# Reviewing minibinder substitutions against a HigA family antidote protein

The target is a HigA family addiction module antidote protein from Bacteroidota.

Target sequence: MADYKVVNSRGKEIYTDVNLHPGEILQMELAARNIKKAECAELLGIKPGHFSELLHGKRHVSAATAIRLQKLLGISAEYWMRIQVYHDLFIERNKKSEAA

Starting binder sequence: MPELTKEEEEFVEKKAQALHGMDKISKALLKYFLEEFKKLVKKSSKENAEEILEDVVSILEYFAKEKPDEKKVLEDAAKEAREIAKQ

Predicted complex (target, then binder):
């Protein structure tokens, strides 16, 4: 997958493919919209403990949850799944680094 | 060149990643990012704040070119970031 980069006015390369867990992005969206975590868990039909795991990167976003997030937030299900894929690849690549 | 703290570097990276690939940019998220930028600028040195601003503006303007349907939203956010940094 090609690296995505932006060059600022000083020539610095800023890479936009830094890989966040989708739960981190979801936390930002909830804060931005003033939606409480418990309220979101209820609207998504997810147990509070499982939702907490999702927000903290301990649980994957399922396709079903991604579709519900699209309905709730207007952010496409494909976006959530793509971020999950990028995060999974980042983790696997860093296992090689850590083993060294 | 100023050396950014870890928090300062992560700010730009996380915001870029969060916006990357959105079909329609969340206006709520952009407002949140600008408020977080304002807080960060207040605790950063003048030199570091200027570098963070250049990075933020570069990211927003790049995405504006990549997503012409969202150009106005992203360019307006870049203008607001510049106003924030003028303090």
């Amino acid at each position: 997958m090609a690296d995505y980069k932006v060059v600022n006015s000083r020539g610095k390369e800023i890479y936009t493919d830094v890989n966040l867990h989708p739960g981190e992005i979801l936390q930002m969206e909830l804060a931005a919209r003033n939606i409480k975590k418990a309220e979101c868990a209820e609207l998504l039909g997810i147990k509070p403990g499982h939702f907490s795991e999702l927000l903290h990167g301990k649980r994957h976003v399922s396709a079903a949850t991604a579709i519900r997030l699209q309905k709730l937030l207007g952010i496409s299900a494909e976006y959530w799944m793509r971020i999950q894929v990028y995060h999974d690849l980042f983790i696997e690549r860093n296992k090689k680094s850590e083993a060294a | 060149m100023p050396e950014l703290t870890k928090e300062e570097e992560e700010f730009v990276e996380k915001k870029a990643q969060a916006l990357h690939g959105m079909d329609k940019i969340s206006k709520a998220l952009l407002k949140y990012f600008l408020e977080e930028f304002k807080k960060l600028v207040k605790k950063s040195s003048k030199e570091n704040a200027e570098e963070i601003l250049e990075d933020v503006v570069s990211i927003l303007e790049y995405f504006a070119k990549e997503k012409p349907d969202e150009k106005k939203v992203l360019e307006d956010a870049a203008k607001e970031a510049r106003e924030i940094a003028k303090q």

All structures and effects on binding described here came from computation, and none was measured experimentally.

## 1. Positions 18, 20, 29 and 59

The first design changed the binder's A to V at position 18, H to K at 20, L to M at 29 and I to L at 59. By the model, it was about as likely to bind as the starting design, which remained the baseline. V18 kept the backbone hydrogen bond to target Y79 and added packing on target I25, while M29 reached target E29 as well as M28. K20 traded packing on target Y4 for a hydrogen bond to the D3 backbone, and L59 only grazed target I14. Gains and losses may have cancelled.

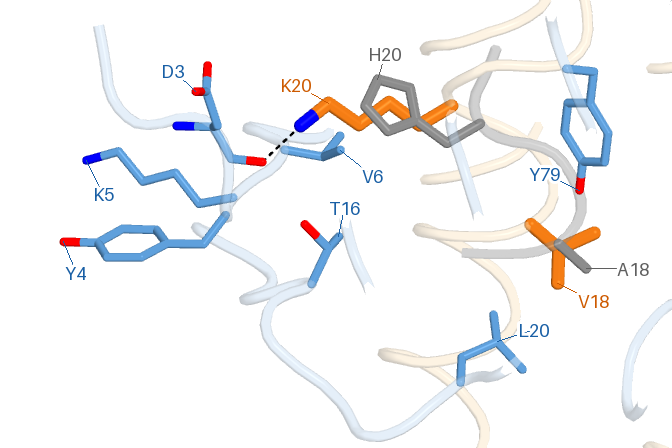
A to V at position 18 and H to K at 20 near target D3, Y4 and Y79, with old side chains gray, new ones orange and target residues blue. Dashes in these pictures mark polar contacts in a single prediction; the discussion ignores those that don't recur across predictions.

## 2. Positions 20, 22 and 23

The binder's loop after helix 1 received H to P at position 20, M to Q at 22 and D to E at 23. The modelled interface deteriorated sharply, and no reliable pose emerged. H20 had rested on target Y4 and M22 on target Y79, while D23 had no stable partner. Proline may have distorted the loop, or polar glutamine may have replaced methionine poorly against an aromatic ring.

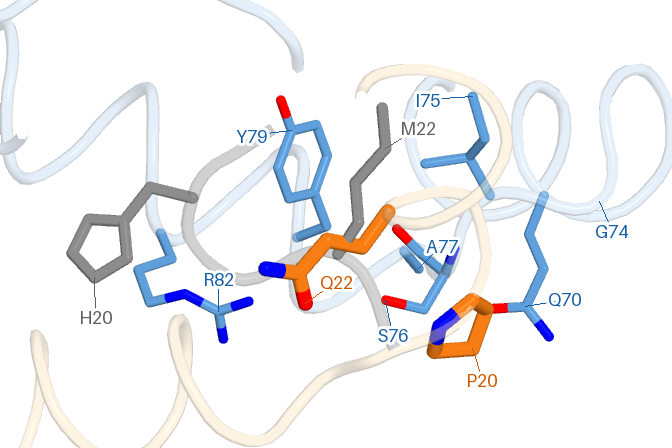
M to Q at position 22 and H to P at 20, laid onto the earlier pose near target I75, Y79 and R82.

## 3. Positions 13, 16, 54 and 55

Substituting E to H at position 13, A to K at 16, E to K at 54 and D to N at 55 left the modelled interface about as good as before. The pose shifted: H13 lay on target T16 instead of V18, and K16 formed a salt bridge with target D3. In helix 3, K54 found no lasting partner, and N55 bonded to the target's V7 backbone in place of contacts with N8, K12 and I14. With binder E51 also losing its salt bridge to target R10, the new contacts apparently only offset the old.

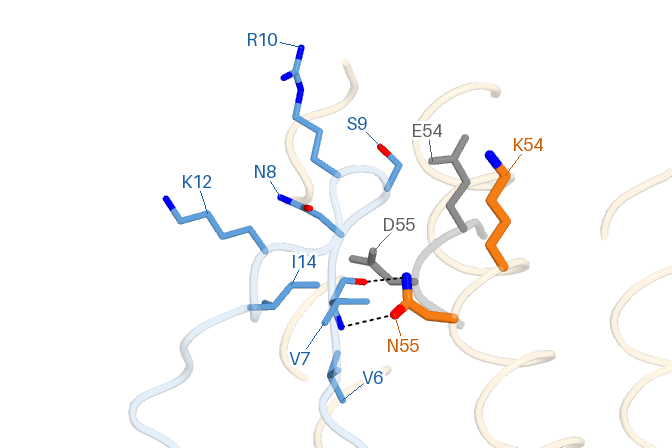
D to N at position 55 and E to K at 54 near target V7, N8, R10 and K12.

## 4. Positions 17, 29 and 58

With Q to T at position 17, L to Y at 29 and S to N at 58, the design was less likely to bind, by the model. T17 extended hydrogen bonding from the target's V18 backbone to T16 and D17. Y29 and N58 kept their predecessors' packing on target M28 and N8, respectively, while binder F63 left target Y4. The contacts did not explain the decline well.

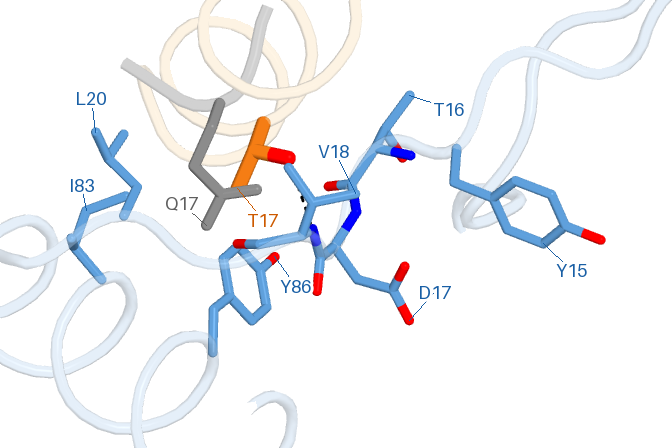
Q to T at position 17 beside target T16, D17, V18 and L20.

## 5. Positions 15, 32 and 58

This design combined K to R at position 15, Y to N at 32 and S to H at 58. The modelled interface improved, and it became the baseline. Serine had packed only on target N8, whereas H58 also packed on V7 and hydrogen-bonded to its backbone. A ring with polar nitrogens plausibly suited this exposed loop, although no substitution was tested alone. R15 brushed target M28, and N32 kept that partner but lost A31. Binder K31 gained packing and a backbone hydrogen bond at target A32, while the salt bridges to target K12 disappeared.

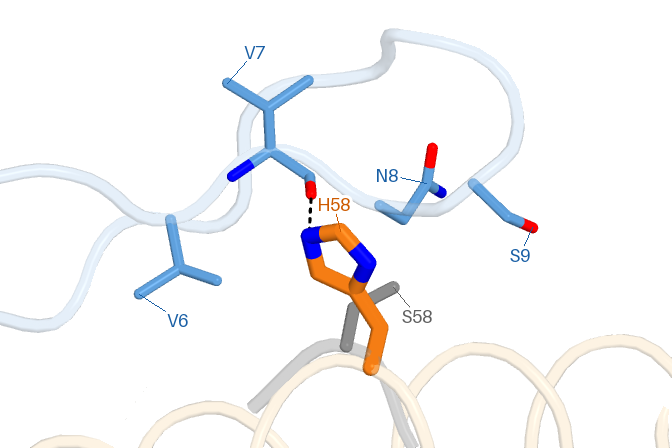
S to H at position 58 beside target V7 and N8.

## 6. Positions 13, 17, 51 and 58

The substitutions E to Y at position 13, Q to N at 17, E to Y at 51 and H to I at 58 made binding much less likely, by the model. No dependable pose was found. In the baseline, E13 packed on target V18, Q17 bonded to that residue's backbone, E51 paired with target R10, and H58 bonded to the target's V7 backbone. Shortening the amide, removing the charge and losing histidine's polar ring could each have contributed.

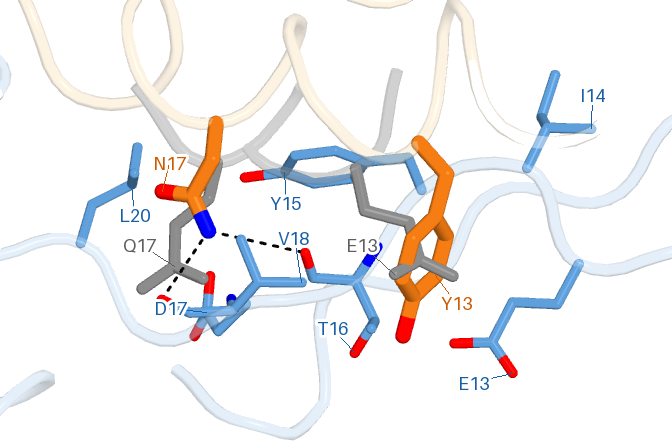
Q to N at position 17 and E to Y at 13 near target T16, V18 and L20.

## 7. Positions 15, 18 and 32

After R to F at position 15, A to I at 18 and N to Y at 32, the modelled interface deteriorated greatly. I18 packed more widely than alanine, reaching target L20 and M28 as well as I25, and Y32 stayed on M28. However, F15 had no stable contact, binder K31 left target A32, and binder K14 lost a hydrogen bond to the target's N19 backbone. The added bulk may have disturbed how the neighbouring residues sat.

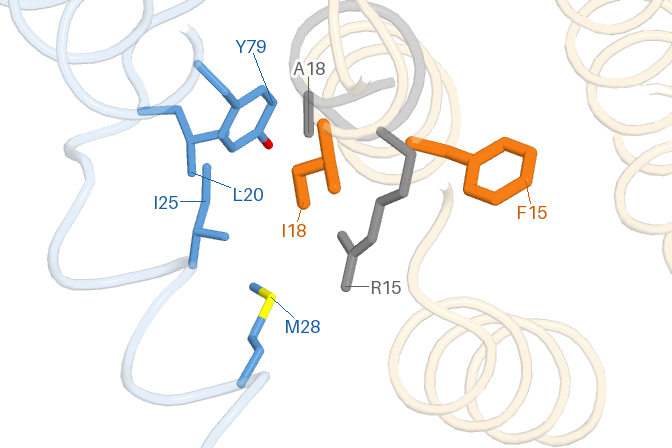
A to I at position 18 and R to F at 15 near target L20, I25, M28 and Y79.

## 8. Positions 12, 29 and 58

The model rated a design with V to T at position 12, L to W at 29 and H to N at 58 far less likely to bind. The more polar T12 retained little of valine's packing on target I14, and W29 found no partner beyond target M28. N58 packed on target N8 but lost histidine's hold on V7. Binder K31 again left target A32, so the damage was probably spread across the interface.

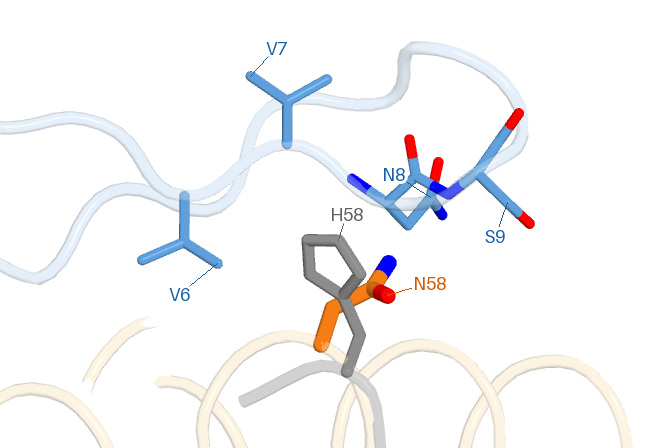
H to N at position 58 beside target V7 and N8.

## 9. Positions 21, 26, 28 and 58

Next came G to E at position 21, S to F at 26, A to H at 28 and H to S at 58. The modelled interface deteriorated severely, leaving no trustworthy pose. G21 had hydrogen-bonded through its backbone to target R82, S26 had bonded to target E29, and A28 had packed on target R33. Larger side chains may not have fitted there, while serine at 58 had not bonded to target V7 in the starting design.

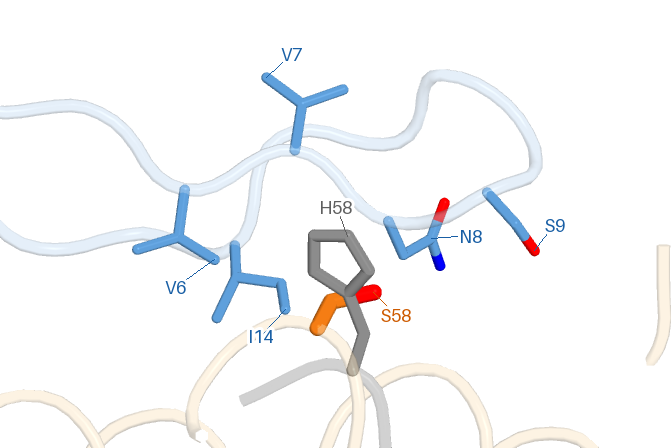
H to S at position 58 near target V7, N8 and S9.

## 10. Positions 12 and 28

Changing V to L at position 12 and A to G at 28 left the design about as likely to bind, by the model, and the baseline stood. L12 touched target I14 only lightly, and G28 lost alanine's packing on target R33. Binder R15 settled onto target M28, while binder L29 exchanged packing there for a backbone hydrogen bond to target E29. These rearrangements may have compensated.

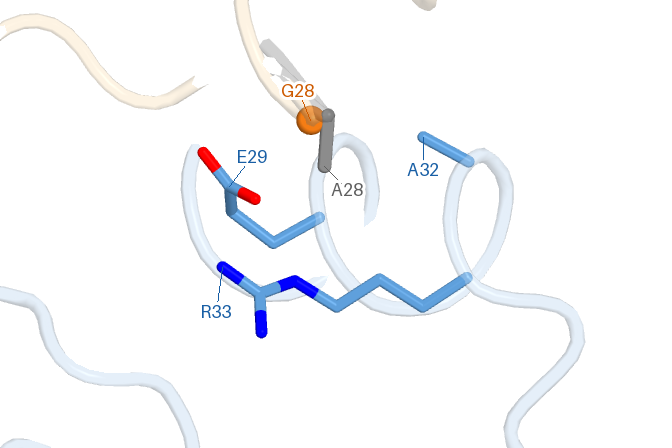
A to G at position 28 near target E29, A32 and R33.

## 11. Positions 29 and 58

With L to M at position 29 and H to K at 58, the modelled interface deteriorated. M29 again added target E29 to its packing, but K58 merely skimmed the target's V6 to S9 stretch, losing the V7 hydrogen bond. Binder E51 and E54 gained hydrogen bonds to target S9. Because M29 had been tolerated in design 1, replacing histidine's ring with flexible lysine was the likelier cause.

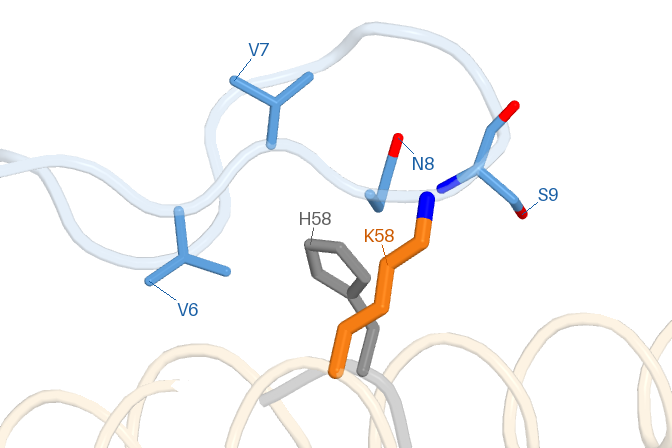
H to K at position 58 beside target V6, V7, N8 and S9.

## 12. Positions 15 and 29

The pair R to F at position 15 and L to F at 29 made the design much less likely to bind, by the model. F15 lost arginine's light contact with target M28, on which F29 packed as leucine had. Binder K31 lost target A32 and binder M22 lost target I75. Aromatic bulk near target M28 may have displaced these neighbours.

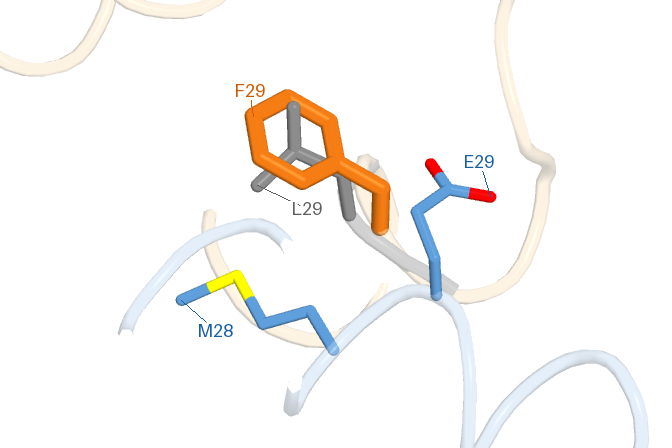
L to F at position 29 near target M28 and E29, with the old binder laid onto the new pose.

## 13. Positions 9, 12, 54 and 55

This design carried E to M at position 9, V to L at 12, E to D at 54 and D to Y at 55. By the model it was more likely to bind, and it became the baseline. In a shifted pose, M9 joined L12 on target I14. Where glutamate had only grazed target S9, D54 hydrogen-bonded to it and formed a salt bridge with R10. Y55 gave up aspartate's hydrogen bond to target N8 but packed across V6, V7, N8 and I14 and bonded to the K12 backbone. Covering this hydrophobic patch while satisfying its polar edge probably helped, though the contributions could not be separated.

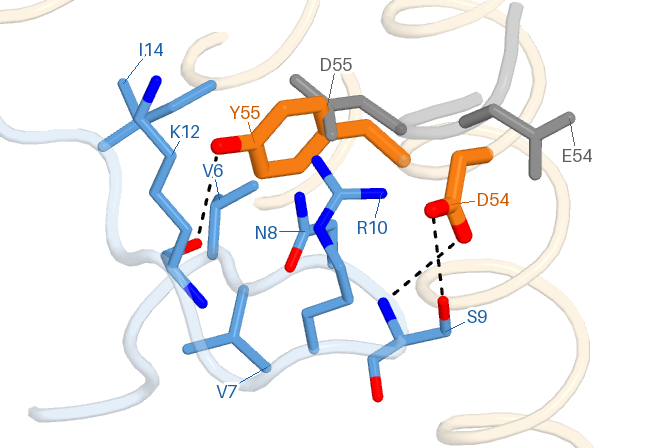
D to Y at position 55 and E to D at 54 near target V6, S9, R10, K12 and I14.

## 14. Positions 20, 22 and 26

Following H to F at position 20, M to W at 22 and S to K at 26, the modelled interface deteriorated markedly. F20 packed on target Y4 and R82 but lost histidine's hydrogen bond to the target's M1 backbone. W22 kept target I75 but lost Y79. K26 gave up the hydrogen bond to target E29 and placed a positive charge near target R33, which probably added repulsion.

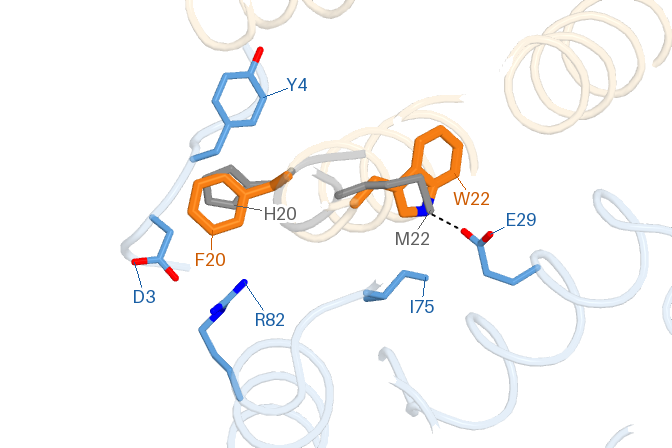
H to F at position 20 and M to W at 22 near target Y4, I75 and R82, with the old binder laid onto the new pose.

## 15. Positions 1 and 14

Substituting M to G at position 1 and K to R at 14 improved the modelled interface, giving a new baseline. G1 lost a marginal contact with target K12. R14 kept lysine's packing on target V18 and L20 and its salt bridge to E24, while binder E13 gained packing on target T16. Arginine's broad charged group may have suited E24 better, but the contacts changed too little to explain the gain.

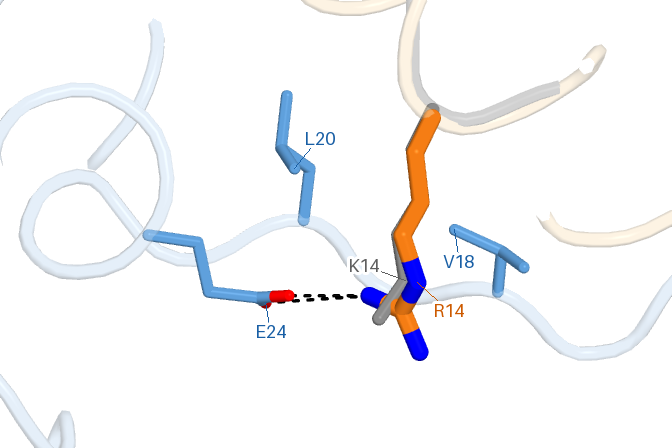
K to R at position 14 beside target V18, L20 and E24.

## 16. Positions 15 and 26

With R to L at position 15 and S to P at 26, binding became far less likely, by the model. L15 lost arginine's packing on target M28. P26, lacking a hydroxyl, packed on target E29 without hydrogen-bonding and left target I75. Binder Q17 also lost its bonds to the target's V18 and L20 backbone, suggesting that the disturbance spread along helix 1.

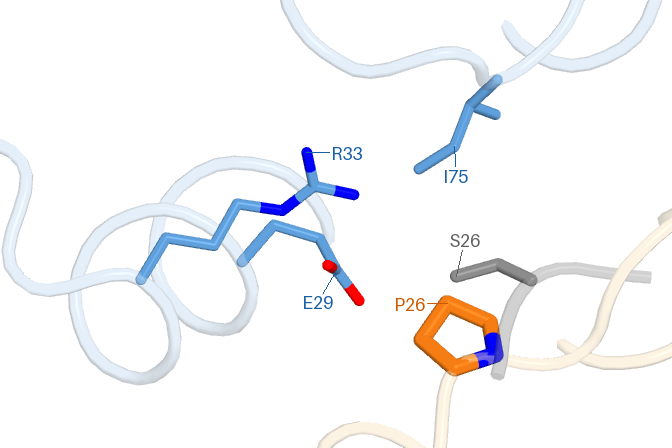
S to P at position 26 near target E29, R33 and I75.

## The best design and what the target wants

Design 15 was the best overall, combining its substitutions with those of designs 5 and 13. Its interface was confidently predicted, and by the model it was far more likely to bind than the starting design.

Final binder sequence: GPELTKEEMEFLERRAQALHGMDKISKALLKNFLEEFKKLVKKSSKENAEEILDYVVHILEYFAKEKPDEKKVLEDAAKEAREIAKQ

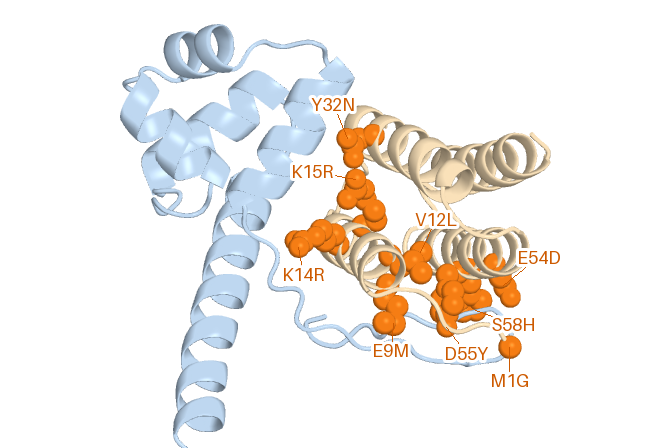
The final complex, with the target pale blue, the binder pale orange and side chains that differ from the start as orange spheres.

Because substitutions came in groups, these preferences remain inferences. Along the target's V6 to I14 stretch, the predictions favored hydrophobic binder residues at 9 and 12, an acid at 54 facing target S9 and R10, and rings capable of hydrogen bonding at 55 and 58. Every design that replaced H58 fared worse.

In helix 1, they favored R14 against target E24, Q17 along the target's V18 and L20 backbone, a small residue at 18, and a long basic side chain at 15 beside target M28. In the following loop, they favored keeping G21 at target R82, flexible M22 on target I75 and Y79, and small, polar S26 at target E29. Helix 2 did best with L29 and N32 on target M28 and K31 on target A32.

The predictions argued against hydrophobic replacements at 15, aromatics at 29, proline or added aromatic bulk in the loop, and positive charge at 26 near target R33.